# Designing a nanobody against an HTH gntR-type protein

How can a binder cover scattered hydrophobic side chains without stranding the charges between them? This site on an HTH gntR-type domain-containing protein from Facklamia is mostly helical, with leucine, valine and isoleucine set among acidic and basic residues that need partners when they lose water.

Target: MNFTSNQPIYTQIIEQVKDRIIRGDYPPGYQLPSRRQLAQEWKVNPNTVQKAFKEMEDLAIIVTPPNRPSIVTTDQVCLRQLKNEALVHSLQALCYLVRDLDMDLETVIDQLRQKYQVNKEEIKHVTDSKPK

Starting nanobody: DVQLVESGGGLVQAGGSLGLSCAASGTISDLYTMGWYRQAPGKQREMVATSLDGDIKFYADSAKGRFTISRDNAKNTVYLQMNSLKPEDTAVYYCNYRELGGPFSSQNYWGQGTQVTVSS

All structures and binding effects here are computational judgments about a predicted interface, not measurements. Numbering is sequential along each chain rather than by an antibody scheme, and CDR1 to CDR3 are the binder's variable loops. Each variant is built on and compared with the reference, the best design so far, and its mutations carry forward only if it becomes the new reference.

## Variant 1

What happens when CDR1 threonine 33 and CDR3 arginine 98 both change to glutamate?

Result: Predicted affinity falls. In the reference, target Glu85 accepts a hydrogen bond from binder Thr33 and forms a salt bridge with binder Arg98. The variant cannot be placed reliably, plausibly because both partners now repel that glutamate.

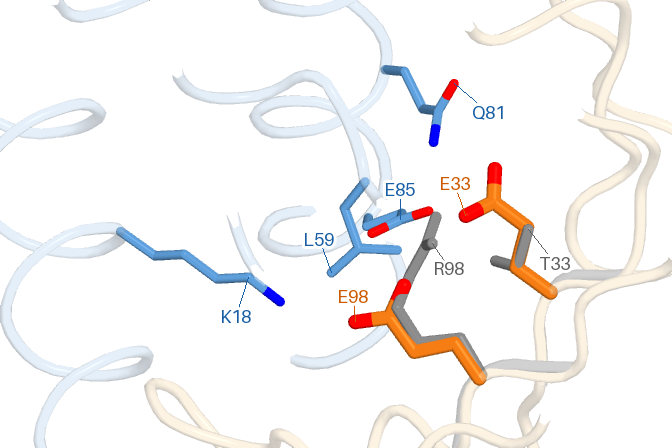
Threonine 33 and arginine 98 to glutamate are overlaid on the reference pose, with old side chains gray, new ones orange, and target Lys18, Leu59, Gln81 and Glu85 blue. The close-ups each come from a single predicted structure, whose polar contacts are dashed; some don't hold up in repeat predictions, and the text doesn't count them.

## Variant 2

How does isoleucine 56 to leucine, in CDR2, fare?

Result: It is predicted to impair binding. Binder Ile56 only grazes target Val88, yet the leucine version has no dependable binding geometry. So slight a contact does not explain the loss.

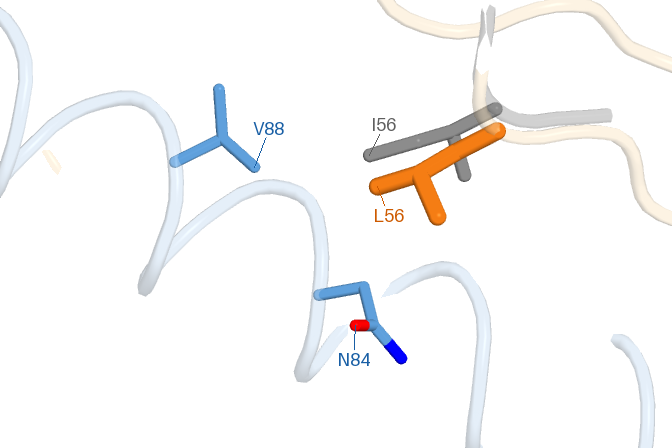
Isoleucine 56 to leucine appears beside target Asn84 and Val88.

## Variant 3

What follows from arginine 98 to leucine and proline 103 to isoleucine, both in CDR3?

Result: The variant is expected to be a weaker binder, and its placement is uncertain. Leucine cannot reproduce the salt bridge to target Glu85, while isoleucine replaces a rigid ring that rests against target His89. Either change could be responsible.

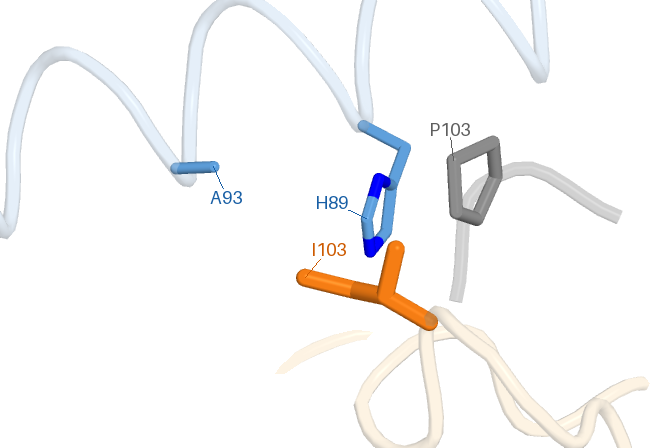
Proline 103 to isoleucine is overlaid on the reference pose near target His89 and Ala93.

## Variant 4

What about leucine 31 to phenylalanine in CDR1, with phenylalanine 58 to alanine in CDR2?

Result: Predicted affinity is about the same. Binder position 31 keeps target Gln92 but loses Val88 and His89, while position 58 keeps target Gln81 but loses Val77, Arg80 and Asn84. New packing of binder Ile56 against target Asn84, and binder Leu100 against target Val88, may compensate.

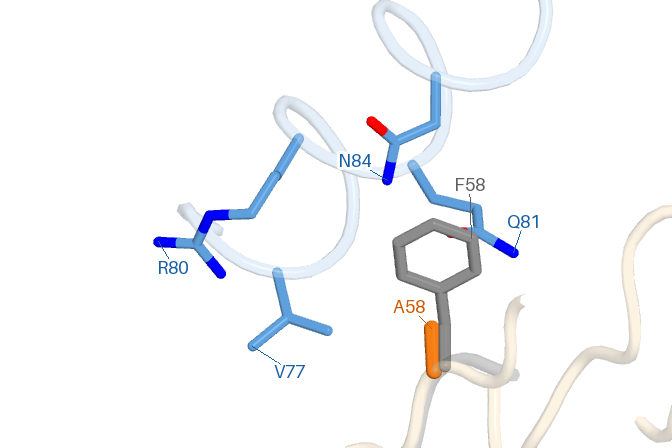
Phenylalanine 58 to alanine is shown with target Val77, Arg80, Gln81 and Asn84.

## Variant 5

How do leucine 31 to arginine and phenylalanine 58 to leucine compare?

Result: They are expected to reduce affinity, and no convincing complex emerges. Since alanine at 58 is tolerated in variant 4, suspicion falls on the charge introduced where binder Leu31 meets target Val88, His89 and Gln92, though neither mutation is tested alone.

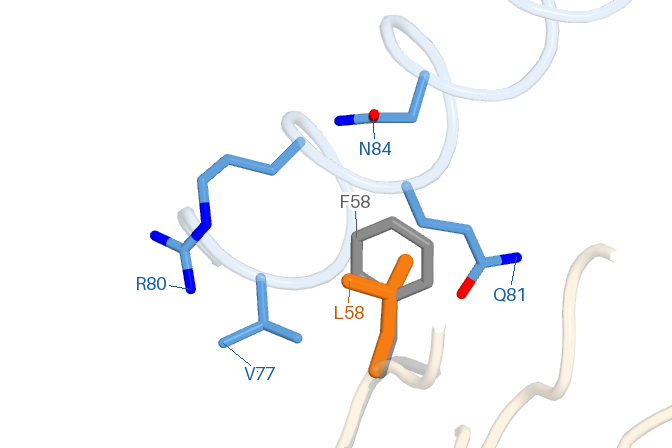
Phenylalanine 58 to leucine is overlaid on the reference pose among target Val77, Arg80, Gln81 and Asn84.

## Variant 6

What does serine 105 to threonine do in CDR3?

Result: Expected affinity hardly moves. The backbone of binder Ser105 hydrogen-bonds to target Lys18, whereas threonine only brushes target Gln7 and Glu15. Binder Gly101 also loses its backbone bond to target His89, suggesting that neither bond is essential.

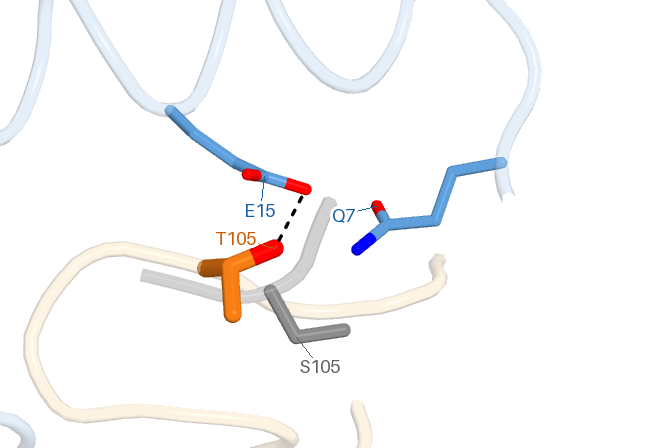
Serine 105 to threonine appears with target Gln7 and Glu15.

## Variant 7

What is the effect of serine 106 to proline, next along CDR3?

Result: Predicted affinity drops. Binder Ser106 lies against target Thr11 and Ile14, and the variant finds no reliable fit. Proline removes the hydroxyl and backbone NH and restricts the chain, which may distort the loop.

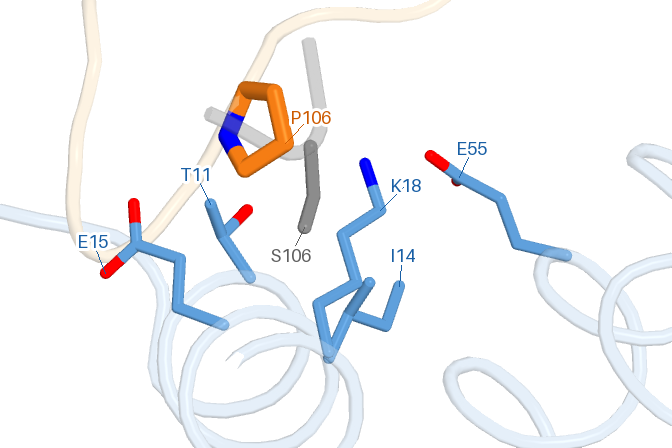
Serine 106 to proline is overlaid on the reference pose near target Thr11, Ile14, Glu15 and Lys18.

## Variant 8

How does CDR3 respond to glycine 101 to phenylalanine and glycine 102 to methionine?

Result: The pair is predicted to impair binding. Binder Gly101 bonds through its backbone to target His89, which Gly102 skims. The new contacts are uncertain, but two bulky side chains may crowd this stretch or prevent a bend that glycine allows.

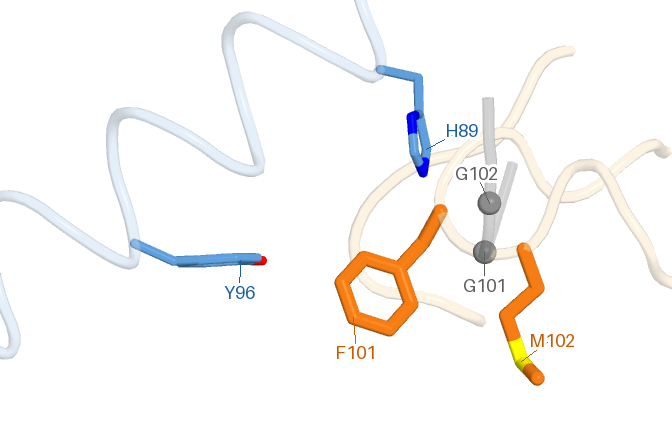
Glycine 101 to phenylalanine and glycine 102 to methionine are shown with target His89 and Tyr96.

## Variant 9

What comes of aspartate 30 to lysine in CDR1, with arginine 98 to threonine?

Result: A weaker binder is expected, with no trustworthy pose. Binder Asp30 hydrogen-bonds to target Tyr96, and lysine cannot act as an acceptor there. Threonine, short and neutral, cannot form the salt bridge to target Glu85. Both losses may contribute.

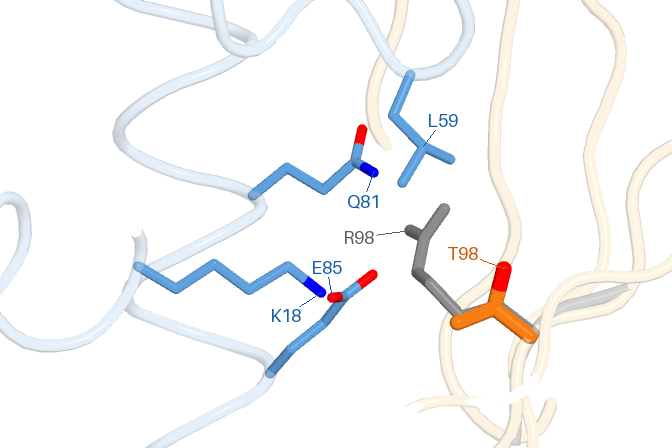
Arginine 98 to threonine is overlaid on the reference pose near target Lys18, Leu59, Gln81 and Glu85.

## Variant 10

How do phenylalanine 58 to lysine and serine 106 to alanine fare?

Result: Predicted affinity falls, and the complex is poorly defined. Lysine puts a positive charge where the binder's ring meets target Val77 and Arg80, inviting repulsion. Alanine removes a hydroxyl near target Thr11 and Ile14, so the cause remains ambiguous.

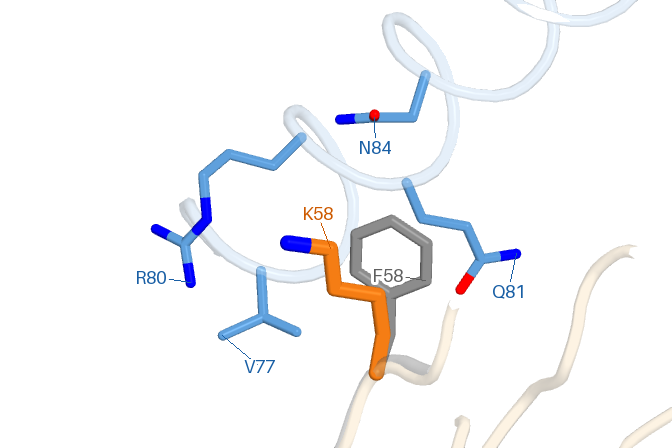
Phenylalanine 58 to lysine is overlaid on the reference pose beside target Val77, Arg80, Gln81 and Asn84.

## Variant 11

What does aspartate 53 to asparagine do in CDR2?

Result: Predicted affinity rises sharply, and this variant becomes the reference. The mutation removes a negative charge while nearly preserving shape. Neither side chain touches the target consistently, so direct contacts do not explain the gain.

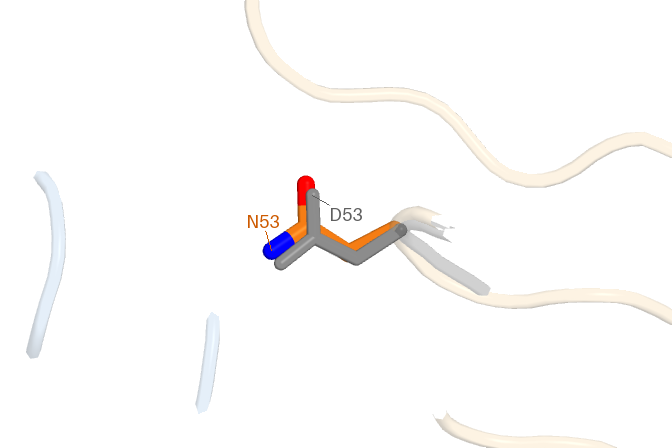
Aspartate 53 to asparagine is shown with no target residue close enough to draw.

## Variant 12

What follows from serine 106 to arginine and asparagine 108 to lysine, both in CDR3?

Result: The variant is expected to be a far weaker binder. In the current reference, binder Ser106 hydrogen-bonds to target Glu15, and binder Asn108 bonds to target Glu55 while touching Leu59. Positive charges might seem to suit those glutamates, but no credible pose results, perhaps because the longer side chains lack room.

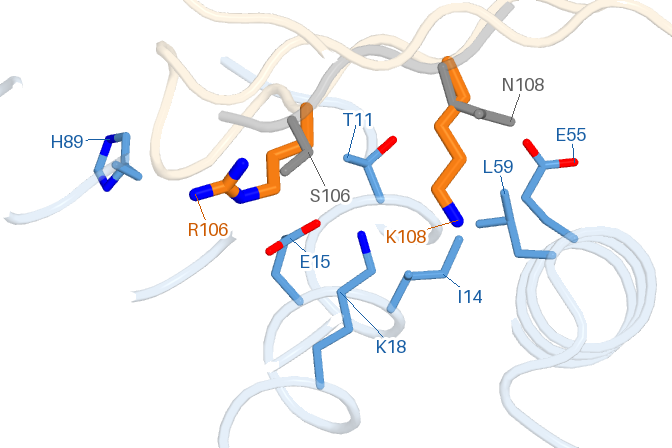
Serine 106 to arginine and asparagine 108 to lysine are overlaid on the reference pose near target Glu15, Lys18, Glu55 and Leu59.

## Variant 13

What about leucine 52 to isoleucine and isoleucine 56 to threonine, both in CDR2?

Result: Together they are predicted to improve binding, and both join Asn53 in the reference. Binder Ile52 meets target Asn84, Glu85 and Val88, as leucine does, while the faint contact at 56 shifts from target Val88 to Asn84. CDR3 loses some contacts with target His89 and Glu15, leaving the gain without an obvious explanation.

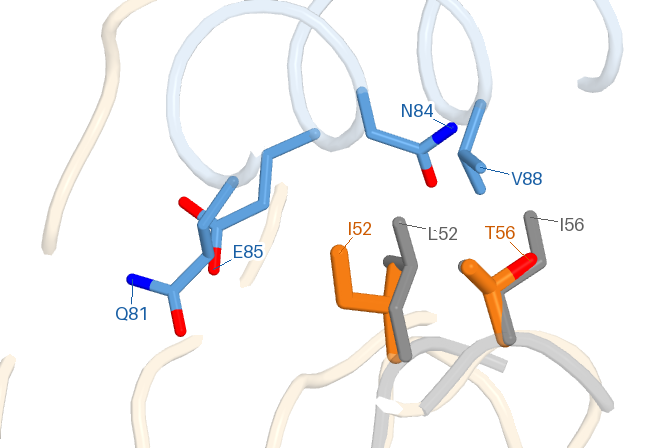
Leucine 52 to isoleucine and isoleucine 56 to threonine appear with target Gln81, Asn84, Glu85 and Val88.

## Variant 14

What is the effect of asparagine 96 to phenylalanine, at the start of CDR3?

Result: Predicted affinity is essentially unchanged. The ring settles against target Leu59, which asparagine scarcely reaches, and binder Ile52 and Ser106 gain contacts with target Gln81 and Glu15, respectively. Extra contact need not mean a better interface.

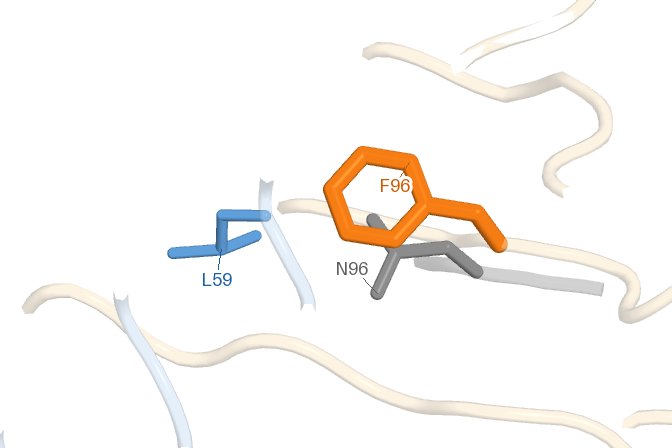
Asparagine 96 to phenylalanine is shown beside target Leu59.

## Variant 15

How does tyrosine 59 to tryptophan, in the binder's CDR2, fare?

Result: Expected affinity stays about level. Either ring only brushes target Val77, so the larger one probably adds little. Binder Asp30 loses its hydrogen bond to target Tyr96 without evident cost.

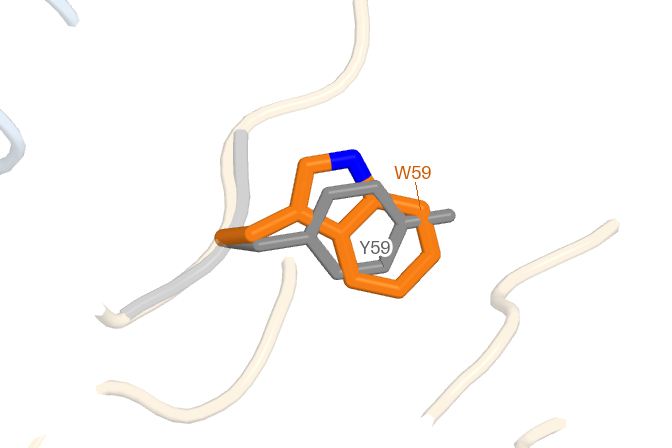
Tyrosine 59 to tryptophan appears with no target residue near enough to draw.

## Variant 16

How does CDR3 respond to glycine 101 to isoleucine and phenylalanine 104 to valine?

Result: The pair is expected to enhance affinity, and both mutations enter the reference. Backbone hydrogen bonds to target His89 now come from binder Ile101 and Gly102 instead of Leu100. Binder Val104 keeps target Glu15, Lys18 and Asp19 but no longer reaches Ile22. Binder Arg98 gains contact with target Leu59, while binder Asn108 and Trp110 lose bonds to target Glu55. The loop may sit better overall, though neither mutation can be credited alone.

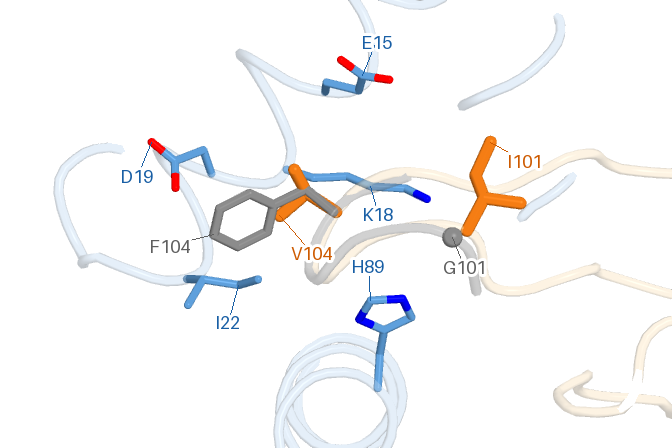
Glycine 101 to isoleucine and phenylalanine 104 to valine are shown with target Glu15, Lys18, Asp19, Ile22 and His89.

## Variant 17

What comes of asparagine 53 to glutamate with serine 105 to arginine?

Result: Predicted affinity holds roughly steady. Binder Glu53 leans more fully on target Val88 than asparagine does. Binder Arg105 replaces serine's hydrogen bond to target Glu15 with a salt bridge and also bonds to target Gln7. That could offset a cost of restoring negative charge at 53, but the effects cannot be separated.

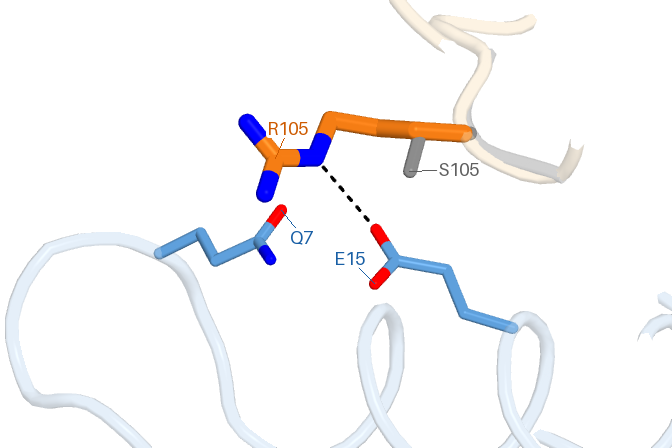
Serine 105 to arginine appears beside target Gln7 and Glu15.

## Variant 18

What do asparagine 96 to leucine and arginine 98 to asparagine do?

Result: Predicted affinity falls steeply, and no reliable complex is modelled. Binder Asn96 only grazes target Leu59, whereas binder Arg98 rests against it and pairs with target Glu85. Because position 96 tolerates phenylalanine, losing the arginine is the likelier cause.

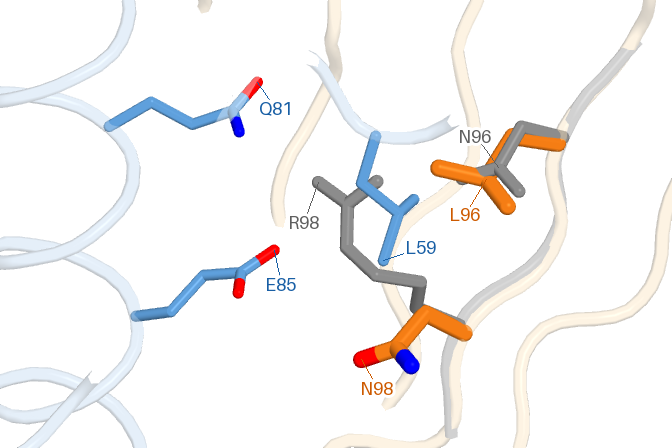
Asparagine 96 to leucine and arginine 98 to asparagine are overlaid on the reference pose near target Leu59, Gln81 and Glu85.

## What this target wants

The best design is variant 16, which carries Ile52, Asn53, Thr56, Ile101 and Val104 and is expected to be a far stronger binder than the start.

Final nanobody: DVQLVESGGGLVQAGGSLGLSCAASGTISDLYTMGWYRQAPGKQREMVATSINGDTKFYADSAKGRFTISRDNAKNTVYLQMNSLKPEDTAVYYCNYRELIGPVSSQNYWGQGTQVTVSS

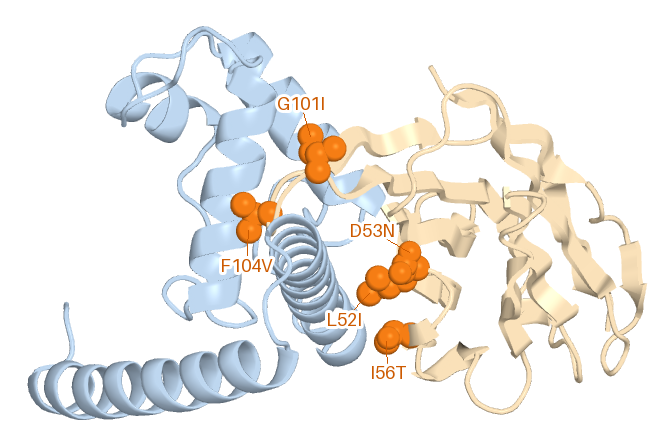
The final complex shows the target in pale blue, the binder in pale orange, and side chains that differ from the start as orange spheres.

The predictions favor surrounding target Glu85 with a positive charge at binder position 98, a hydroxyl at 33 and aliphatic side chains at 52 and 100. The binder's framework aromatics Tyr37 and Trp110 cover target Leu59, and its Gln44 bonds to the target backbone, although these go untested. Binder Phe58 covers the patch around target Val77, but alanine is tolerated there in one pairing.

Neutral asparagine in place of aspartate at binder position 53 gives the only predicted gain traceable to one mutation. Ile52 with Thr56, and Ile101 with Val104, are favored as pairs, the latter with the CDR3 backbone bonded to target His89.

The predictions disfavor leucine at 56, proline at 106, bulk at both 101 and 102, and long positive side chains together at 106 and 108, where small polar residues serve well. Positive charges at 30, 31 or 58 are also suspect, though seen only in pairs. Most consistently, every variant that replaces binder Arg98, always alongside another mutation, is predicted to bind more weakly.